The target is a DUF3969 family protein from Erysipelotrichia.

Target sequence: MVIPKQFEGLQDLEAMLLTSILGTFVALSEDLISFRQAESYWLSDLTADLFEEMNLSEEIVNILHEGIRLKELIEFGNIYYDAIDKLIHDCKSLIANYYTEYQQEEESTFSSLLN

Starting nanobody binder (both chains numbered sequentially): QVKLQQSGGGLVQPGGSLRLSCAASESIESFYGGGWYRQAPGNQRELVATIFSWGLEAYADSVKGRFTISRDNAKNTVYLQMNNLEPGDTAVYYCNLYRYERGRGSHDYWGQGTQVTVSS

Folding the sequences together gives this model.
Amino acid sequence: MVIPKQFEGLQDLEAMLLTSILGTFVALSEDLISFRQAESYWLSDLTADLFEEMNLSEEIVNILHEGIRLKELIEFGNIYYDAIDKLIHDCKSLIANYYTEYQQEEESTFSSLLN
Amino acid sequence: QVKLQQSGGGLVQPGGSLRLSCAASESIESFYGGGWYRQAPGNQRELVATIFSWGLEAYADSVKGRFTISRDNAKNTVYLQMNNLEPGDTAVYYCNLYRYERGRGSHDYWGQGTQVTVSS
């Protein structure tokens, strides 16, 4: 594996978890799974407690908590789907930030080698 | 401890308007979302309107077009403007704000409730 060691740590784990959680939100938004199935995958208090114990960033923990609360919106139609779409957007933004930080670190390392 | 102090409400005739206020003891920018719920006697508490920290507003179908949720960050207050009130809007209204609390998960704060009565 040639990936810099910063992708072996907590940031790599958070990116992989966000990607999995994004997949769950997309599946919910497309009615491919029920909310009960999403709970069995990611959207549960047990998962939230685990993420806190692992000291994951507040951003991913907050997205998880907002996802767990989606169950309160199920009966409100468009509100439910709009909230899911927002969480999809938030996941995508955070994943993109991890990629941007990785590119900046590689560029900085390359620049140091040339200087 | 966060406190939510509600004000407004009261008795109003059908077709009238009321504005409910919910003042927080802390900056409301620290909350991820909130809303207004109502409960009539013998019924379950129901969501009326919600506002998220990023500005999305959403309304129950029964109040859409008549009610408006808003916030004023400078006053740490969330509002519910209720127009064209109907007898079916009679209920106790509760404001709610929530955020992540380390070690507690998503934690809800509730106002004390405000009676709204729509009657001639």

Every structure here is computed rather than measured, as is every gain, loss or tie.

## Trial 1: Positions 54 and 102

Q: Is the binder worse after Trp54→Asp and Arg102→Leu?

A: No, it is predicted to bind far better. In CDR2, Trp54 packs against target Lys86, whereas Asp forms a salt bridge with it, despite the like charge of target Asp90 nearby. In CDR3, Arg102 hardly reaches the target, while Leu rests on its Asp49. Either mutation could drive the gain, and both carry forward.

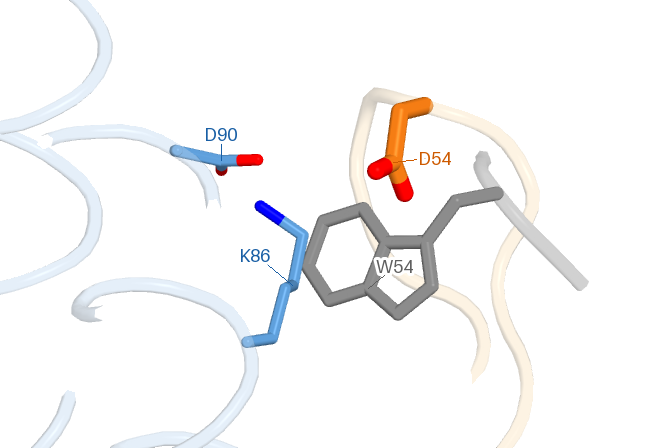
Trp54→Asp beside target Lys86 and Asp90, with the old side chain gray, the new one orange and target residues blue. Throughout, dashed lines are the polar contacts of just the one model drawn; the discussion ignores those that don't recur across predictions.

## Trial 2: Position 100

Q: What's the binding outcome of Tyr100→Trp?

A: No meaningful shift is predicted. Tyr100, in CDR3, lies against target His65. The larger Trp adds a hydrogen bond there and reaches target Ile68, to no evident benefit. Tyr stays.

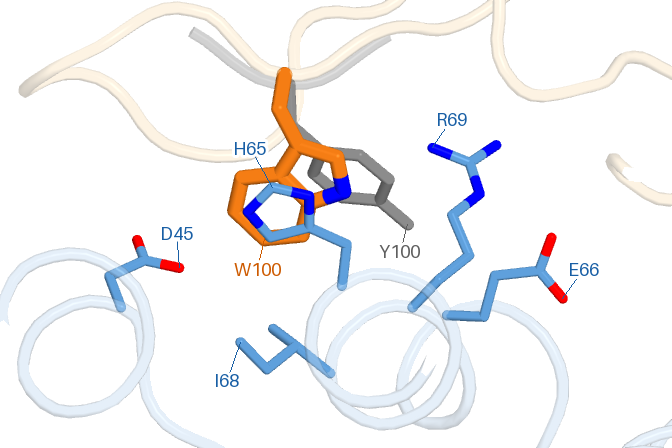
Tyr100→Trp with target His65 and Ile68.

## Trial 3: Positions 54, 100 and 102

Q: Would I regret ordering Asp54→Asn, Tyr100→Thr and Leu102→Arg?

A: Probably; predicted binding gets far worse. Neutral Asn trades the salt bridge to target Lys86 for a hydrogen bond to Asp90. Thr still contacts target His65, but Arg loses Leu's hold on target Asp49. Those lost contacts may explain the drop, and all three mutations are discarded.

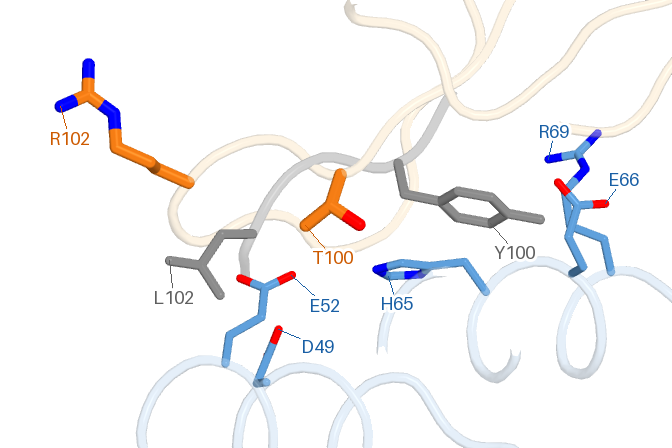
Tyr100→Thr and Leu102→Arg with target Asp49, Glu52 and His65.

## Trial 4: Positions 102 and 103

Q: Do Leu102→Lys and Gly103→Asn give the target a stronger partner?

A: No, a predicted equivalent, so neither is kept. Packing at 102 moves from target Asp49 to Glu52, and Asn gives up Gly103's backbone hydrogen bond to Asp49. Lys should suit this acidic patch, yet it forms no salt bridge.

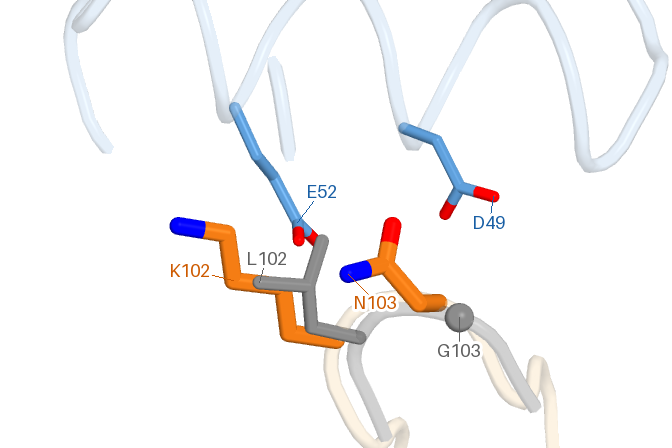
Leu102→Lys and Gly103→Asn with target Asp49 and Glu52.

## Trial 5: Position 53

Q: Is Ser53→Gly likely to gain or lose affinity?

A: It is predicted to lose affinity. Ser53, in CDR2, hydrogen bonds to target Glu66 through both backbone and side chain. Gly makes neither bond, perhaps because it lacks the hydroxyl and loosens the loop. Ser stays.

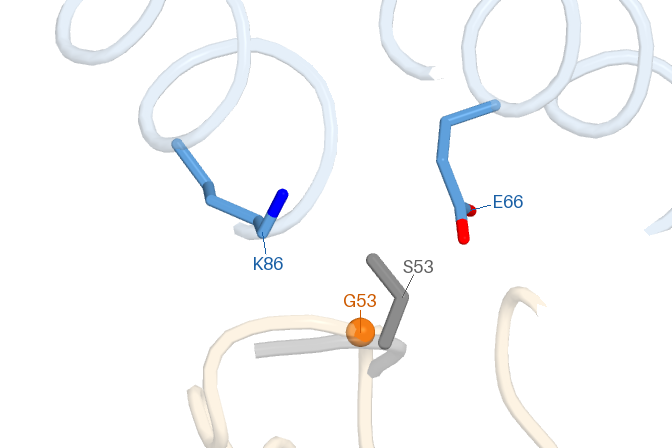
Ser53→Gly with target Glu66 and Lys86.

## Trial 6: Position 58

Q: Is the binder worse after Ala58→Leu than the best design so far?

A: No, it is predicted to bind better, and Leu carries forward. Ala58, in CDR2, only grazes target Ile79 and Asp82. The longer Leu packs against Asp82 and Ala83 on that helix, apparently outweighing the loss of binder Ser53's hydrogen bonds.

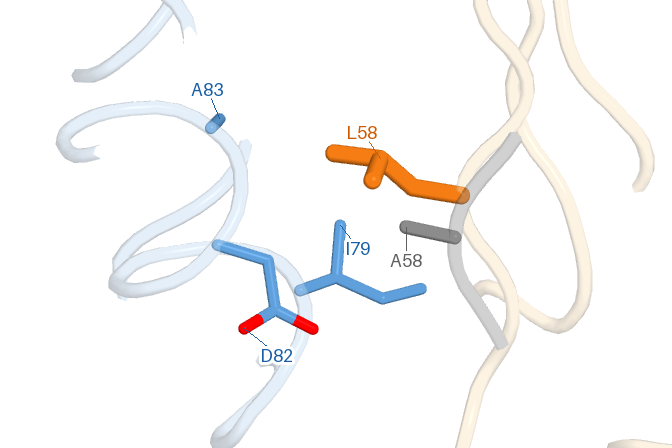
Ala58→Leu with target Ile79, Asp82 and Ala83.

## Trial 7: Positions 54, 58 and 98

Q: What's the binding outcome of Asp54→Trp, Leu58→Val and Tyr98→His?

A: A large predicted reduction, so none is kept. The mutations remove the charge pairing with target Lys86, shorten the side chain against target Asp82 and Ala83, and replace a CDR3 ring that contacts target Glu66 and Arg69. The model cannot place this binder reliably, leaving its new contacts unknown.

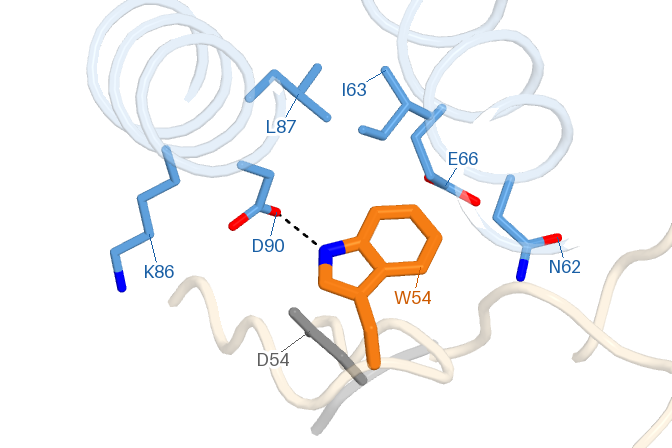
Asp54→Trp with target Glu66, Lys86 and Asp90.

## Trial 8: Positions 100, 102 and 105

Q: Would I regret ordering Tyr100→Gly, Leu102→Gln and Gly105→Arg?

A: Probably; predicted binding falls sharply, and the set is dropped. In the best design so far, Tyr100 hydrogen bonds to target Asp45 and Asp49 and packs on Ala48 and His65, while Leu102 covers target Asp49 and Glu52. Neither replacement holds a steady contact, which plausibly explains the fall. Arg105 gains contact with target Asp45 but sits near the target's positive Lys71.

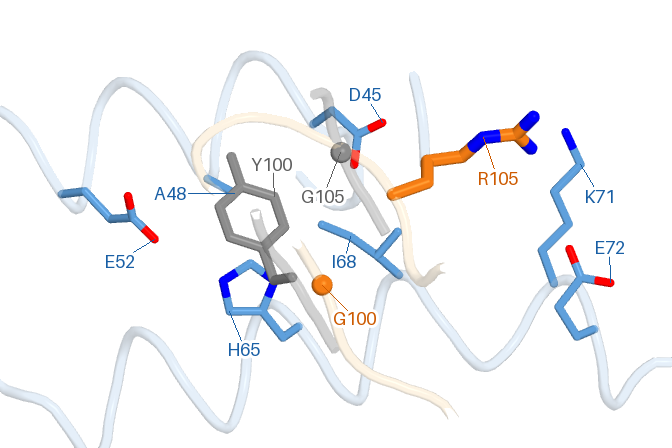
Tyr100→Gly and Gly105→Arg with target Asp45, Ala48, His65 and Lys71.

## Trial 9: Position 100 again

Q: With Leu58 in place, does Tyr100→Trp give the target a stronger partner?

A: No, an equivalent one is predicted. Trp spreads across target Asp45, Ala48, His65 and Ile68 and hydrogen bonds to His65, but loses Tyr's bonds to Asp45 and Asp49. The exchange seems even, so Tyr remains.

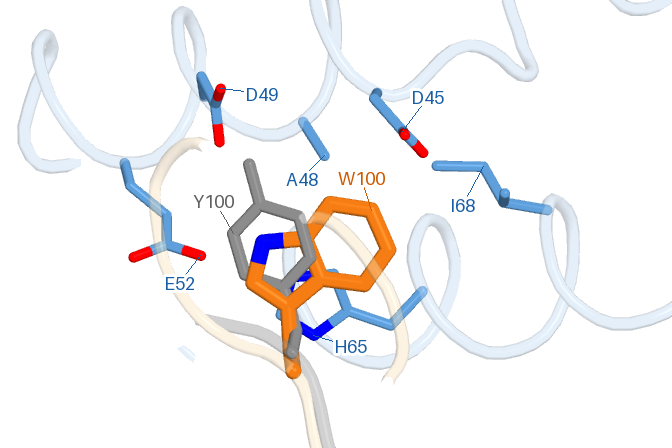
Tyr100→Trp with target Asp45, Ala48, Asp49, His65 and Ile68.

## Trial 10: Positions 53, 100 and 105

Q: Are Ser53→Leu, Tyr100→Lys and Gly105→Ile likely to gain or lose affinity?

A: They are predicted to lose a great deal and are set aside. Ser53 and Gly105 only skim the target here, so losing the well-connected Tyr100 ring is a natural suspect. With no trustworthy pose, that remains a guess.

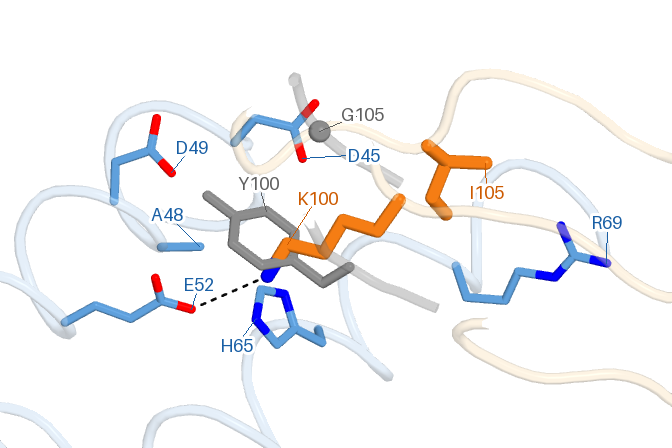
Tyr100→Lys and Gly105→Ile with target Asp45, Asp49 and His65.

## Trial 11: Position 59

Q: Is the binder worse after Tyr59→Ile?

A: No, it is predicted to bind about the same. This CDR2 position hydrogen bonds to target Asn78 through its backbone, which Ile does too. Tyr stays.

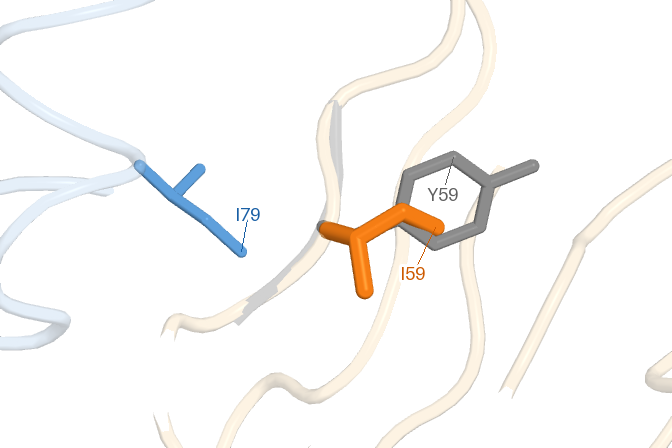
Tyr59→Ile near target Ile79.

## Trial 12: Positions 32, 100 and 102

Q: What's the binding outcome of Tyr32→Phe, Tyr100→Ile and Leu102→Tyr?

A: No meaningful predicted shift, so none is kept. In CDR1, Phe lacks the hydroxyl for Tyr32's bond to target His65 and packs on Asn62 instead. Ile100 moves to target Asn62, His65 and Glu66, while Tyr102 leaves target Asp49, keeps Glu52 and reaches Leu56, Glu58 and Val61. New contacts appear to offset lost ones.

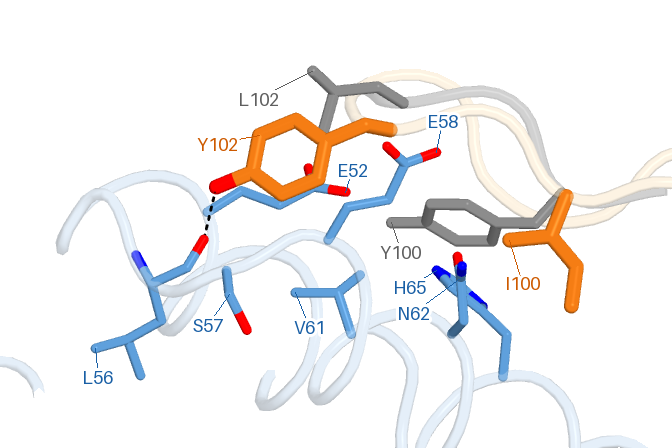
Tyr100→Ile and Leu102→Tyr with target Glu52, Val61, Asn62 and His65, the old binder laid onto the new pose.

## Trial 13: Position 102

Q: Would I regret ordering Leu102→Val?

A: Not really; predicted binding is unchanged. The shorter Val lets go of target Asp49 but keeps Glu52, which seems to suffice. Leu stays.

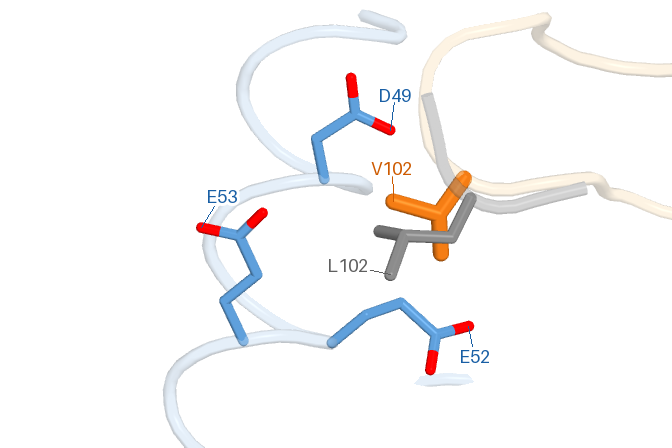
Leu102→Val with target Asp49, Glu52 and Glu53.

## Trial 14: Position 56

Q: Does Leu56→Ser give the target a stronger partner?

A: Yes, a stronger one is predicted, and Ser carries forward. Both side chains pack against target Lys86 from CDR2, so the contacts don't explain the gain. A small polar residue may suit these charged surroundings better than a greasy one.

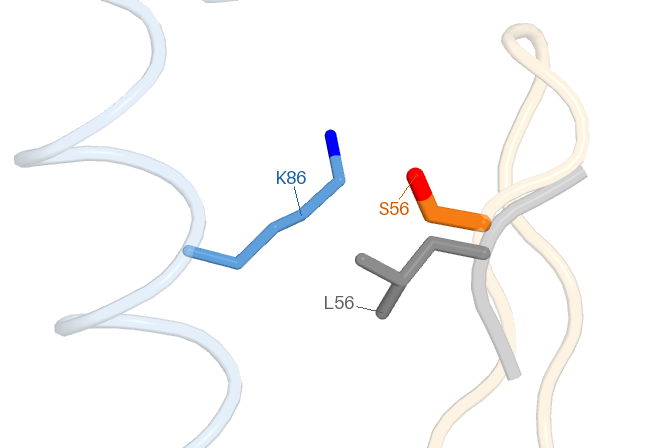
Leu56→Ser beside target Lys86.

## Trial 15: Positions 96, 102 and 105

Q: Are Asn96→Tyr, Leu102→Tyr and Gly105→Lys likely to gain or lose affinity?

A: A heavy loss is predicted, and none is kept. Tyr96 drops Asn's hydrogen bond to target Arg69, and Tyr102 only brushes target Glu52, where Leu packed. Lys105, like Gly, scarcely meets target Asp45. Binder Tyr100 also loses contacts, suggesting that CDR3 sits less snugly.

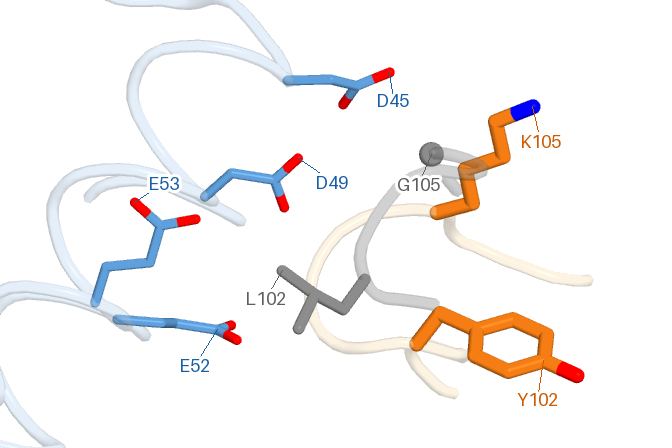
Leu102→Tyr and Gly105→Lys with target Asp45, Asp49 and Glu52.

## Trial 16: Positions 98, 100 and 102

Q: Is the binder worse after Tyr98→Leu, Tyr100→Trp and Leu102→Tyr?

A: No, it is predicted to bind better, and all three carry forward. Leu98 keeps the packing on target Arg69, while Trp100 trades hydrogen bonds for broader packing that includes target Ile68. Tyr102 retains target Asp49 and Glu52 and adds a hydrogen bond to Glu53. Target Arg69 also swaps binder partners, from Asn96 and Asp108 to Tyr32 and Thr50. Trp100 alone was neutral earlier, so the credit stays with the combination.

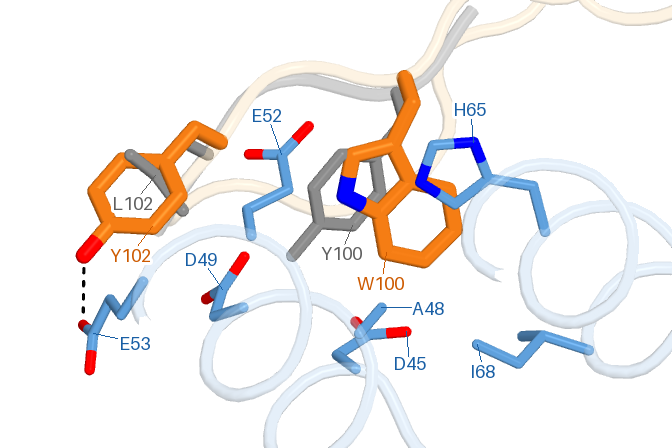
Tyr100→Trp and Leu102→Tyr with target Asp49, Glu52, Glu53, His65 and Ile68.

## Trial 17: Positions 53, 56 and 103

Q: What's the binding outcome of Ser53→Pro, Ser56→Asp and Gly103→Pro?

A: A predicted reduction, so none is kept. Proline has no hydroxyl or backbone NH to donate, and both Ser53's regained hydrogen bond to target Glu66 and Gly103's to target Asp49 disappear. Asp56 still packs on target Lys86 but adds negative charge near target Asp90. Any of these could contribute.

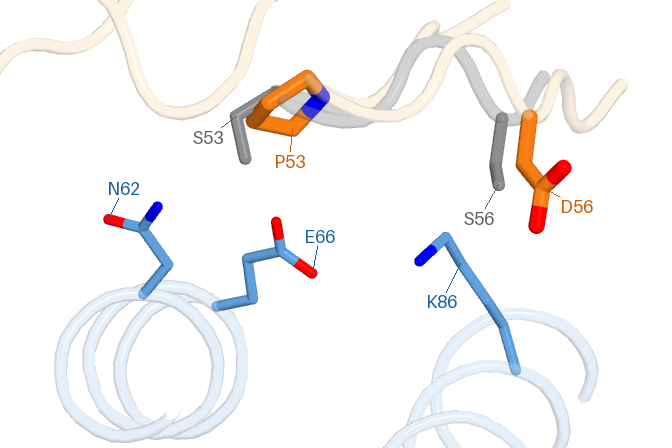
Ser56→Asp and Ser53→Pro with target Glu66 and Lys86.

## What this target wants

The best design overall comes from trial 16. It has a confidently modelled interface and is predicted to bind far better than the start.

Final sequence: QVKLQQSGGGLVQPGGSLRLSCAASESIESFYGGGWYRQAPGNQRELVATIFSDGSELYADSVKGRFTISRDNAKNTVYLQMNNLEPGDTAVYYCNLLRWEYGRGSHDYWGQGTQVTVSS

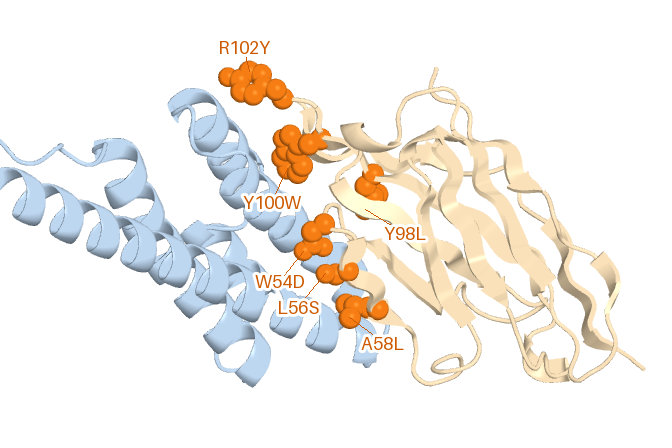
The final complex, with the target pale blue, the binder pale orange and side chains that differ from the start as orange spheres.

In CDR2, the predictions favor a small hydrogen bonder at 53 for target Glu66, Ser at 56 beside target Lys86, and Leu at 58 against target Asp82 and Ala83. Asp54 pairing with target Lys86 also looks useful, though it was never tested alone.

In CDR3, they favor Leu98 on target Arg69 together with a large aromatic at 100 across target Ala48, His65 and Ile68, and Tyr102 on the acidic patch of target Asp49, Glu52 and Glu53. Position 102 tolerates several side chains, and Tyr's value seems to depend on its neighbors.

The framework contributes too, with binder Tyr37 and Leu47 on target Phe76, and binder Lys64 pairing with target Asp82.

The predictions argue against Gly at 53. Prolines at 53 and 103, Gly, Thr or Lys at 100, and bulky replacements for Gly105 also look risky, although each appears only alongside other mutations.